The target is a phage-related protein from Bacillota.

Target sequence: MFNKKNNIFVRTPDLKLQTYHTSGGKDLIIEYLDSLPKDESALGYAILEMLANRGFEALEALETRQVRGKLWEIKFRRKNRIFYAVVEDGCVYLLHACKKQKGKAEIHEIETALQRMKEIL

Starting nanobody binder, numbered sequentially along the chain: QVQLVESGGGVVQAGGSLRLSCAASGSNFDIVDMAWYRQAPGNVRRLVAAIYESGRLTNYEDSVRGRFTISRDNAENTVSLQMNSLKPEDTAIYYCNVYYVDEDTGKLKESWGQGTQVTVSS

The two are predicted to dock like this:
């Protein structure tokens, strides 16, 4: 169940989709989505639901771009993007989410996603 | 293309209830999520409630939580909004919205209904 006081998106465990967590267990993808205006957040959750239920084939229905090597991004409404990699057994691993940036800030976002990708590969 | 038909709008006194319904029709589509938005005069269109593909996950605007209930019938491709304890500030045009996969193109698409007026009088 999802609401403002309890912005916790709870899903049945899913071998098709993983999201990056801090060592303390915080889901950084969910935290990002919960920080967005409701219409952007709603689309973000629809994307996660589609990936969780349909697996990596759902990526074909999304606006995606290869960023570097195995690192890709999903783009949606108002410059949102979710960096991901497809790992063993076709699992989609969501690594980092942010708004599109420029200059050094953009490089930082991509490097964050790349570092997280190295941790899970 | 997905066509959406809303129904159930109307005029009701404060404290009353209404049930909105929206049916999705067309060919070669696969519904991902369904939602209700509303737009009061002079305001932007805002999310009221969404129900996602599994049917178990829902999202509500804070001002309607506990009063409104969204539900979907996947066999009929229908979403409903039960609106209880209505207040004058709930007065708006209510729009049905879906995200779906267009099976002809394989792409995620969005569709909107024409809107249905809800008016809550004192």
């Amino acid at each position: 169940m999802f609401n403002k006081k309890n912005n916790i998106f709870v899903r049945t465990p899913d071998l098709k989709l993983q999201t990056y967590h801090t060592s303390g267990g915080k889901d950084l993808i969910i935290e990002y989505l919960d920080s967005l205006p409701k219409d952007e957040s709603a689309l973000g959750y629809a994307i996660l639901e589609m990936l969780a239920n349909r697996g990596f084939e759902a990526l074909e229905a999304l606006e995606t771009r290869q960023v570097r090597g195995k690192l890709w991004e999903i783009k949606f409404r108002r410059k949102n993007r979710i960096f991901y990699a497809v790992v063993e057994d076709g699992c989609v691993y969501l690594l980092h989410a942010c708004k599109k940036q420029k200059g050094k800030a953009e490089i930082h976002e991509i490097e964050t996603a790349l570092q997280r990708m190295k941790e899970i590969l | 293309q997905v066509q959406l038909v809303e129904s159930g709008g109307g005029v009701v006194q404060a404290g009353g209830s209404l049930r909105l319904s929206c049916a999705a029709s067309g060919s070669n589509f696969d519904i991902v999520d369904m939602a209700w938005y509303r737009q009061a005069p002079g305001n932007v269109r805002r999310l009221v409630a969404a129900i996602y593909e599994s049917g178990r996950l829902t999202n509500y605007e804070d001002s309607v939580r506990g009063r409104f209930t969204i539900s979907r019938d996947n066999a009929e491709n229908t979403v409903s909004l039960q609106m209880n304890s209505l207040k004058p500030e709930d007065t708006a045009i209510y729009y049905c919205n879906v995200y779906y996969v267009d099976e002809d193109t394989g792409k995620l698409k969005e569709s909107w209904g024409q809107g249905t007026q809800v008016t809550v009088s004192s």

All structures and binding effects here are computed estimates, and only experiments could confirm them.

## Candidate 1: position 30

Does D to E at position 30, in CDR1, make a poorer binder than the parent sequence, the best design so far? Yes, it is predicted to be poorer. The binder's D30 forms a salt bridge with R54 on a target helix. E keeps the charge, yet the complex cannot be modelled reliably, so the contacts leave the loss unexplained.

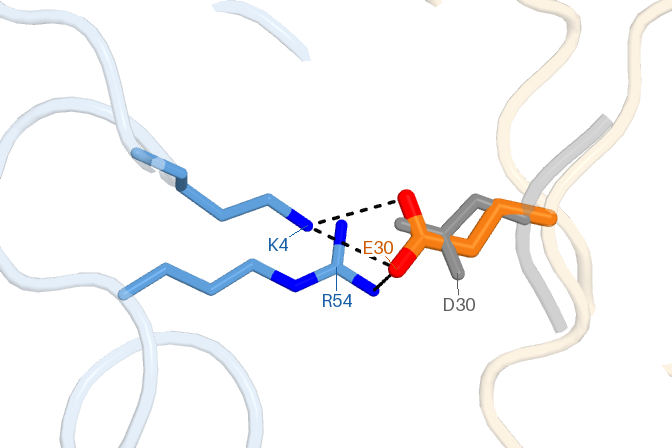
D to E at position 30 near target K4 and R54, with the old side chain gray, the new one orange and target residues blue. Each close-up shows one of several predicted models, with close polar atoms joined by dashes; the text goes by what most predictions agree on, which may be fewer bonds.

## Candidate 2: position 107

Is binding worse after K to D at position 107, in CDR3? Yes, it is predicted to be far worse. The binder's K107 hydrogen bonds to the backbone of target E60 and rests against A61. The candidate has no dependable pose, but a short acid would plausibly lose both contacts and be repelled by E60.

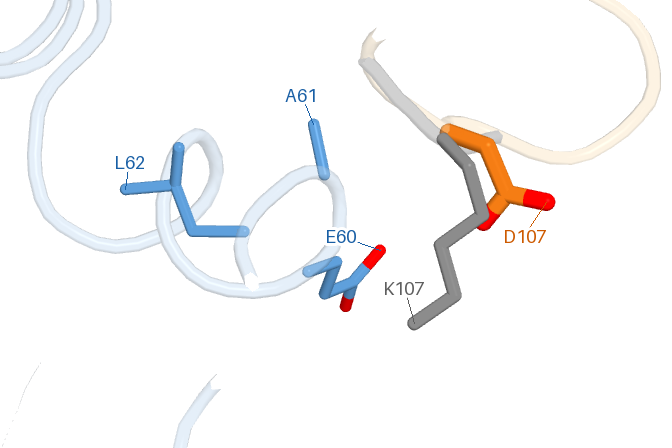
K to D at position 107, overlaid on the parent's pose, with target E60, A61 and L62.

## Candidate 3: positions 53 and 57

Imagine two CDR2 substitutions together, E to A at position 53 and L to K at position 57. How would affinity compare? It is predicted to be lower. The binder's E53 hydrogen bonds to target N53 and pairs with R54, while L57 lies against target F9. Losing either the polar links or the hydrophobic contact could matter, and the uncertain pose cannot separate them.

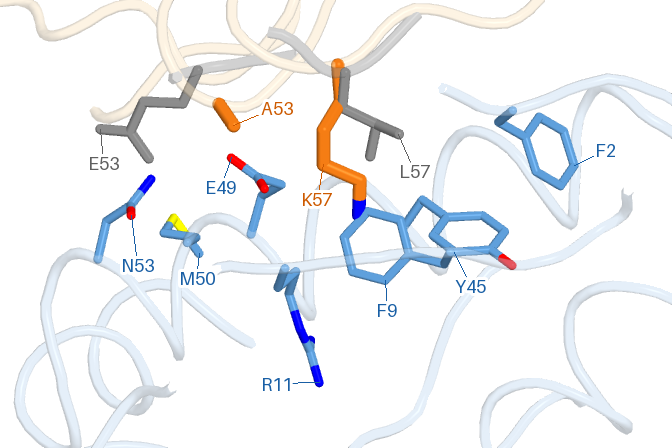
E to A at position 53 and L to K at position 57, overlaid on the parent's pose, with target residues including F9, E49 and N53.

## Candidate 4: position 99

Would Y to I at position 99, in CDR3, favor binding? No, predicted binding is about the same, and the parent stays. The binder's Y99 packs against target L43 and hydrogen bonds to R77, on a strand. I99 gives up that bond but touches both L43 and A46. The pose shifts: binder V101 reaches target M50, binder S54 loses a hydrogen bond to target E49, and other contacts change too. Gains and losses may cancel.

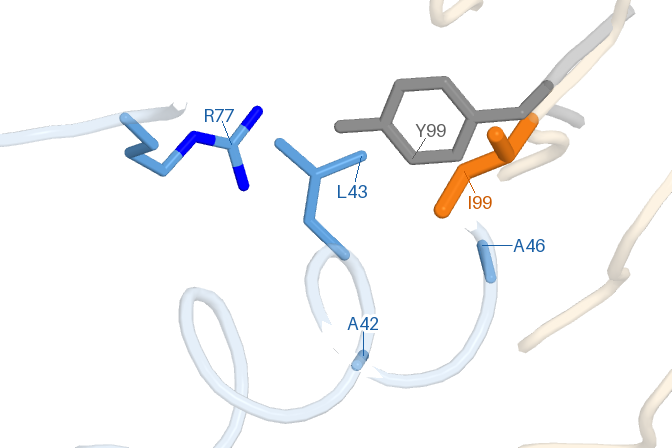
Y to I at position 99, with target A42, L43, A46 and R77.

## Candidate 5: position 52

Is the variant with Y to N at position 52, in CDR2, a poorer binder than the parent sequence? Yes, the prediction is for poorer binding. The binder's Y52 spreads across A42, Y45, A46 and E49, one face of a target helix. No trustworthy pose emerges with N, which is probably too small and polar to cover that surface.

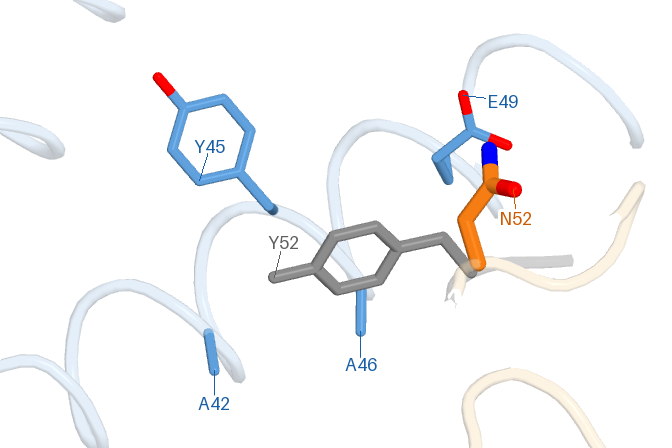
Y to N at position 52, overlaid on the parent's pose, with target A42, Y45, A46 and E49.

## Candidate 6: position 52

Does the nanobody bind worse after Y to I at position 52? Yes, it is expected to bind worse, again without a settled pose. I is hydrophobic but branched, and lacks both the flat ring and the hydroxyl. Hydrophobicity alone seems insufficient for this helix face.

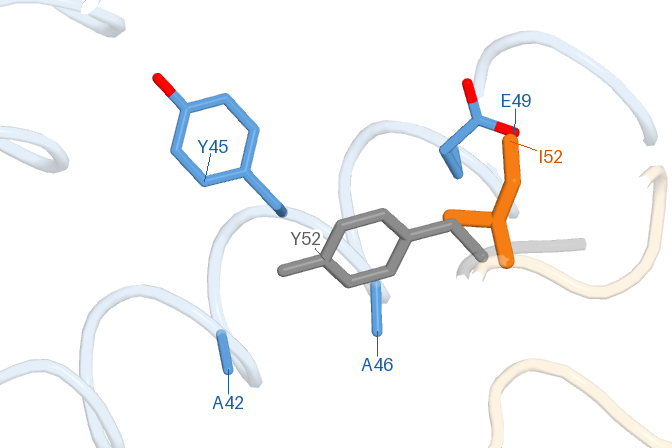
Y to I at position 52, overlaid on the parent's pose, with target A42, Y45, A46 and E49.

## Candidate 7: positions 52 and 58

Suppose Y to W at position 52 comes with T to A at position 58, also in CDR2. What happens to affinity? Computed affinity falls, and the binder's placement is uncertain. Its T58 has no steady target contact in the parent, so suspicion rests on W being too bulky for the site Y52 fills. The paired change cannot establish that.

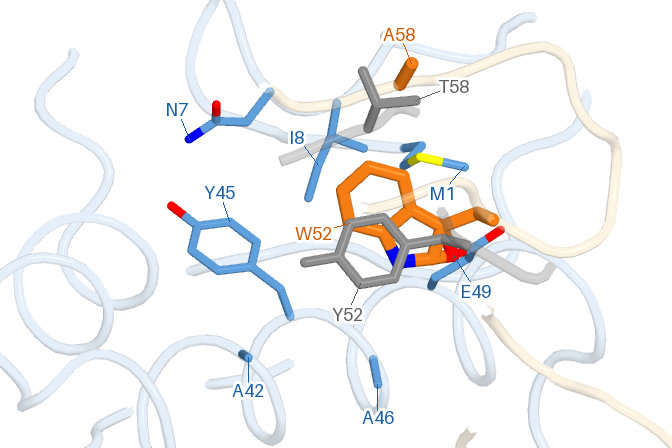
Y to W at position 52 and T to A at position 58, with target residues including A42, Y45, A46 and E49.

## Candidate 8: position 33

Is it true that D to F at position 33, in CDR1, favors binding? It is, by a large predicted margin, and this candidate becomes the parent sequence. The binder's D33 sits against target A46, a nonpolar side chain with nothing to offer a charge. F33 covers both A42 and A46, whose small methyl groups leave room for a ring. Binder Y52 also gains a hydrogen bond to the backbone of target A42, while L57 leaves target F9. Replacing an ill-matched acid with hydrophobic packing likely explains the gain.

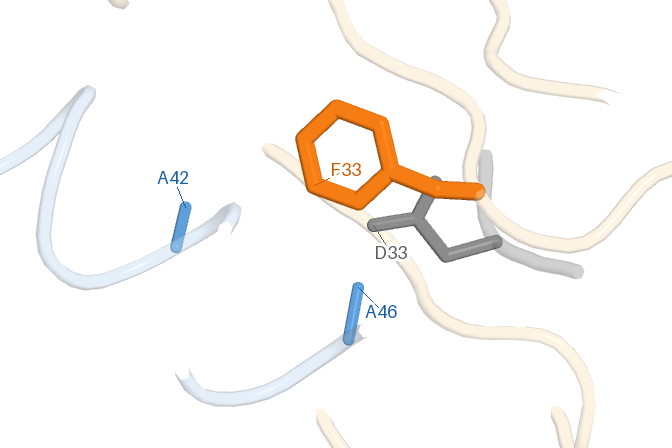
D to F at position 33, with target A42 and A46.

## Candidate 9: position 99

Does Y to V at position 99 give a poorer binder than the parent sequence? Yes, a poorer one is predicted. V99 still touches target L43, but it has no hydroxyl to bond with R77 and gains no contact in return, which may account for the drop.

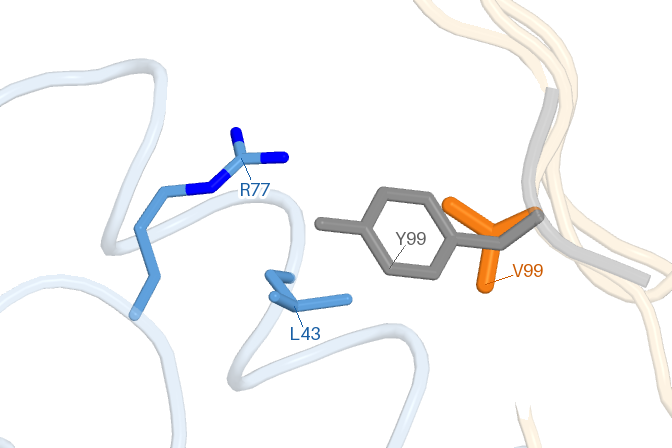
Y to V at position 99, with target L43 and R77.

## Candidate 10: positions 59 and 106

Is binding worse after N to W at position 59, in CDR2, and G to L at position 106, in CDR3? Yes, modelled binding is worse. In the parent, N59 only grazes target K38, and G106 grazes target E60 and A61. Now W59 packs against target N7 and K38, and L106 makes a backbone hydrogen bond with A61. The binder's R65 trades one positive target neighbor, K38, for another, K4. These contacts do not explain the loss, and neither substitution can be singled out.

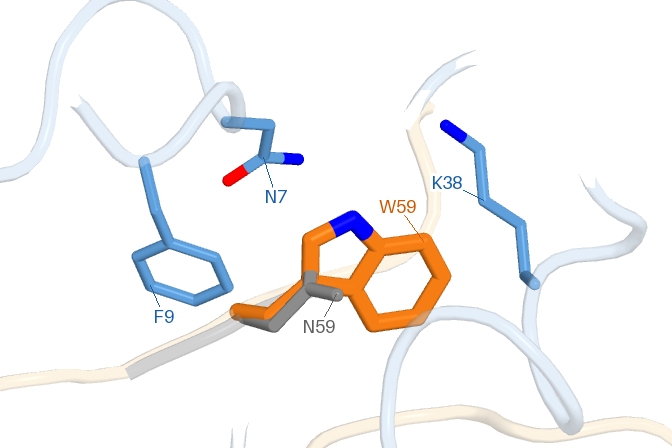
N to W at position 59, with the parent overlaid on the new pose, near target N7, F9 and K38.

## Candidate 11: position 33

Picture a version differing from the parent sequence only by F to Y at position 33. How would its affinity compare? Predicted affinity is roughly unchanged, and F stays. Both rings cover target A42 and A46, suggesting that the ring does the work and the hydroxyl adds little.

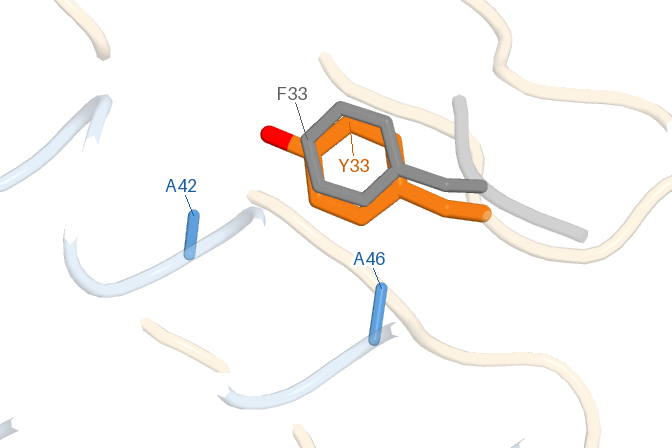
F to Y at position 33, with target A42 and A46.

## Candidate 12: position 99

Would Y to I at position 99 favor binding now that the parent carries F33? No, it is predicted to disfavor it. I99 keeps target L43 and loses the bond to R77, as before, but this time gains no contact with A46. Perhaps the binder's F33 already occupies that space. A substitution that is neutral in one background can be costly in another.

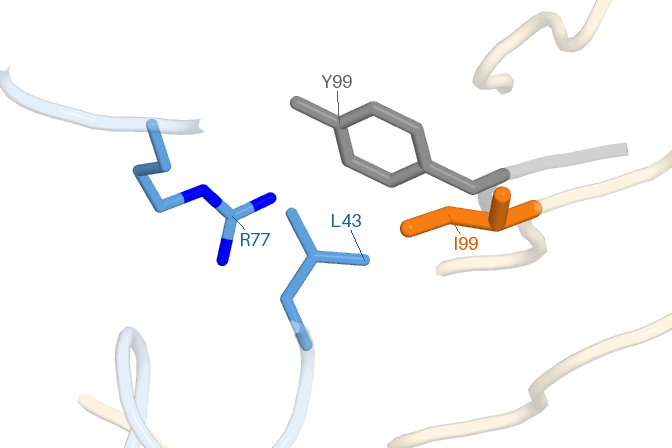
Y to I at position 99, with target L43 and R77.

## Candidate 13: position 59

Is the variant with N to R at position 59 a poorer binder? Yes, it is computed to be poorer. Where N59 just brushes target K38, R59 hydrogen bonds to target S41 and leans on A42. The new contacts do not account for the decline, though a large positive side chain may be awkward near K38.

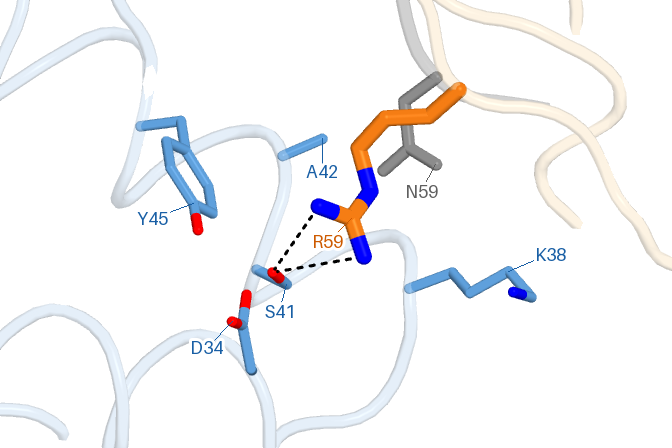
N to R at position 59, with target D34, K38, S41, A42 and Y45.

## Candidate 14: position 30

Does the nanobody bind worse after D to R at position 30? No, it is predicted to bind better, and this becomes the parent sequence. The salt bridge with target R54 gives way to R30 packing against R54, despite their like charges. Binder L57 also picks up target F2. Arginines can stack their flat ends, which may offset the repulsion. With E also having fared poorly here, an acid seems no guarantee of a good match to R54.

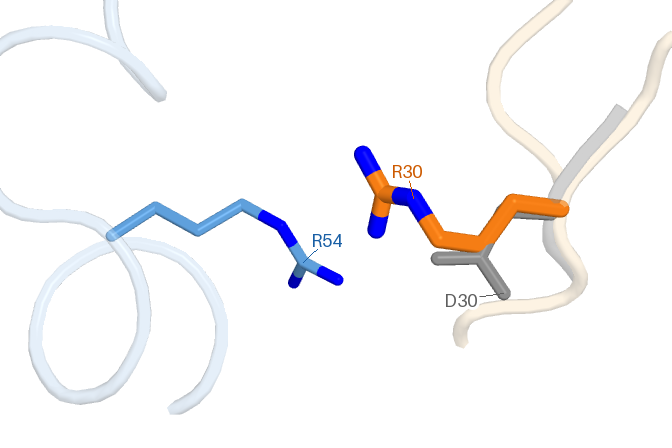
D to R at position 30, with target R54.

## Candidate 15: positions 106 and 110

Imagine G to W at position 106 together with E to R at position 110, both in CDR3. Where would affinity stand? It is predicted to be far lower, with no convincing pose. The binder's G106 lightly touches target E60 and A61, and E110 forms a salt bridge with target R77. Reversing that charge could cause repulsion, and W could distort a loop that relies on glycine's flexibility. Either or both may be responsible.

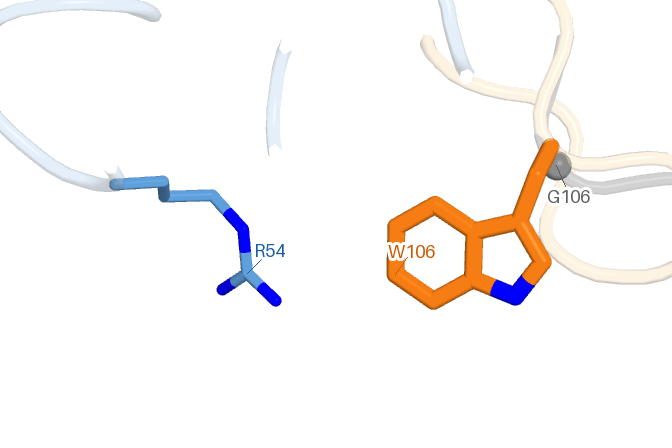
G to W at position 106, with target R54.

## Candidate 16: positions 32 and 52

Is it true that V to I at position 32, in CDR1, with Y to D at position 52 favors binding? No, the pair is predicted to disfavor it strongly. I32 touches target M50 just as V32 does. D52, however, loses the ring's contacts with target A42, Y45 and A46 and the hydrogen bond to A42's backbone, and it puts a negative charge beside target E49. Position 52 is the likelier cause, though it is not isolated here.

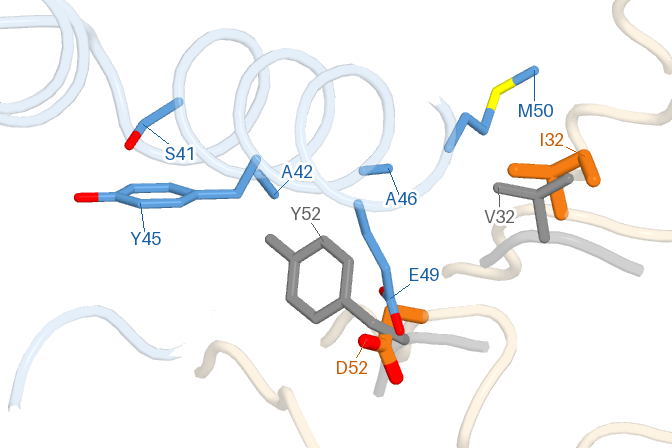
V to I at position 32 and Y to D at position 52, with target residues including A42, Y45, A46, E49 and M50.

## Candidate 17: positions 50 and 58

Do A to P at position 50 and T to S at position 58, both in CDR2, make a poorer binder? No, a better one is predicted, and both are kept. The binder's A50 scarcely reaches target A42, whereas P50 packs against it. T58 skims target K4 and F9, S58 makes no steady contact, and L57 leaves target F2. Fuller packing at A42 is a plausible reason, but the credit belongs to the pair.

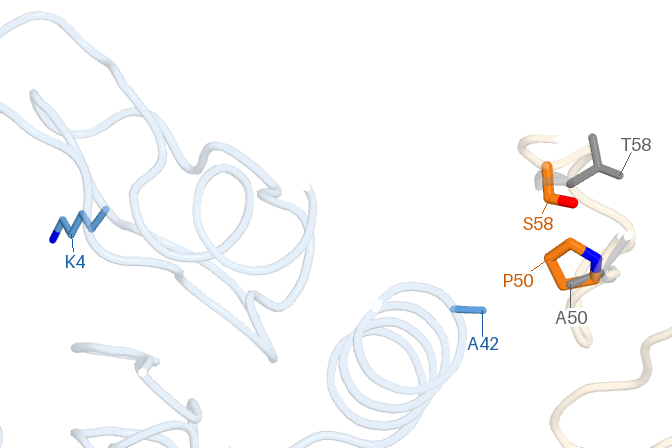
A to P at position 50 and T to S at position 58, with target K4 and A42.

## The resulting design

Candidate 17 is the best overall, with a confidently modelled interface and far better predicted binding than the start. It carries D to R at position 30, D to F at position 33, A to P at position 50 and T to S at position 58.

Final sequence: QVQLVESGGGVVQAGGSLRLSCAASGSNFRIVFMAWYRQAPGNVRRLVAPIYESGRLSNYEDSVRGRFTISRDNAENTVSLQMNSLKPEDTAIYYCNVYYVDEDTGKLKESWGQGTQVTVSS

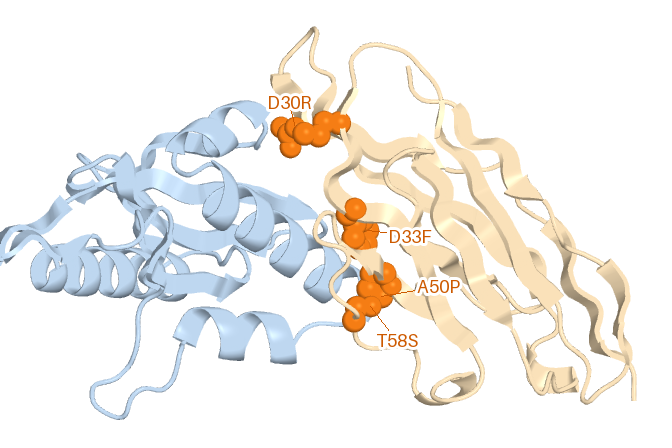
The final complex, with the target pale blue, the binder pale orange and the side chains that differ from the start as orange spheres.

The predictions favor nonpolar cover for the target helix face around A42 and A46: an aromatic F or Y at binder position 33, Y at 52, and P at 50, tested only alongside S58. Y is also favored at 99, against target L43, while binder V32 and L108 cover target M50.

Around this core, the models favor R at binder position 30 against target R54. They retain binder E53 and S54 for polar contacts with target R54 and E49, and K107 and L108 for hydrogen bonds to the target backbone at E60 and A61. In the framework, Y37 meets target D39, and L47, Y60 and D62 meet target K38.

The predictions argue against acids at binder positions 33 and 107, replacing Y52, shrinking Y99 once F33 is present, and R at 59. Bulky residues at 106, R at 110 and loss of E53 also look risky, though each appears only in paired changes.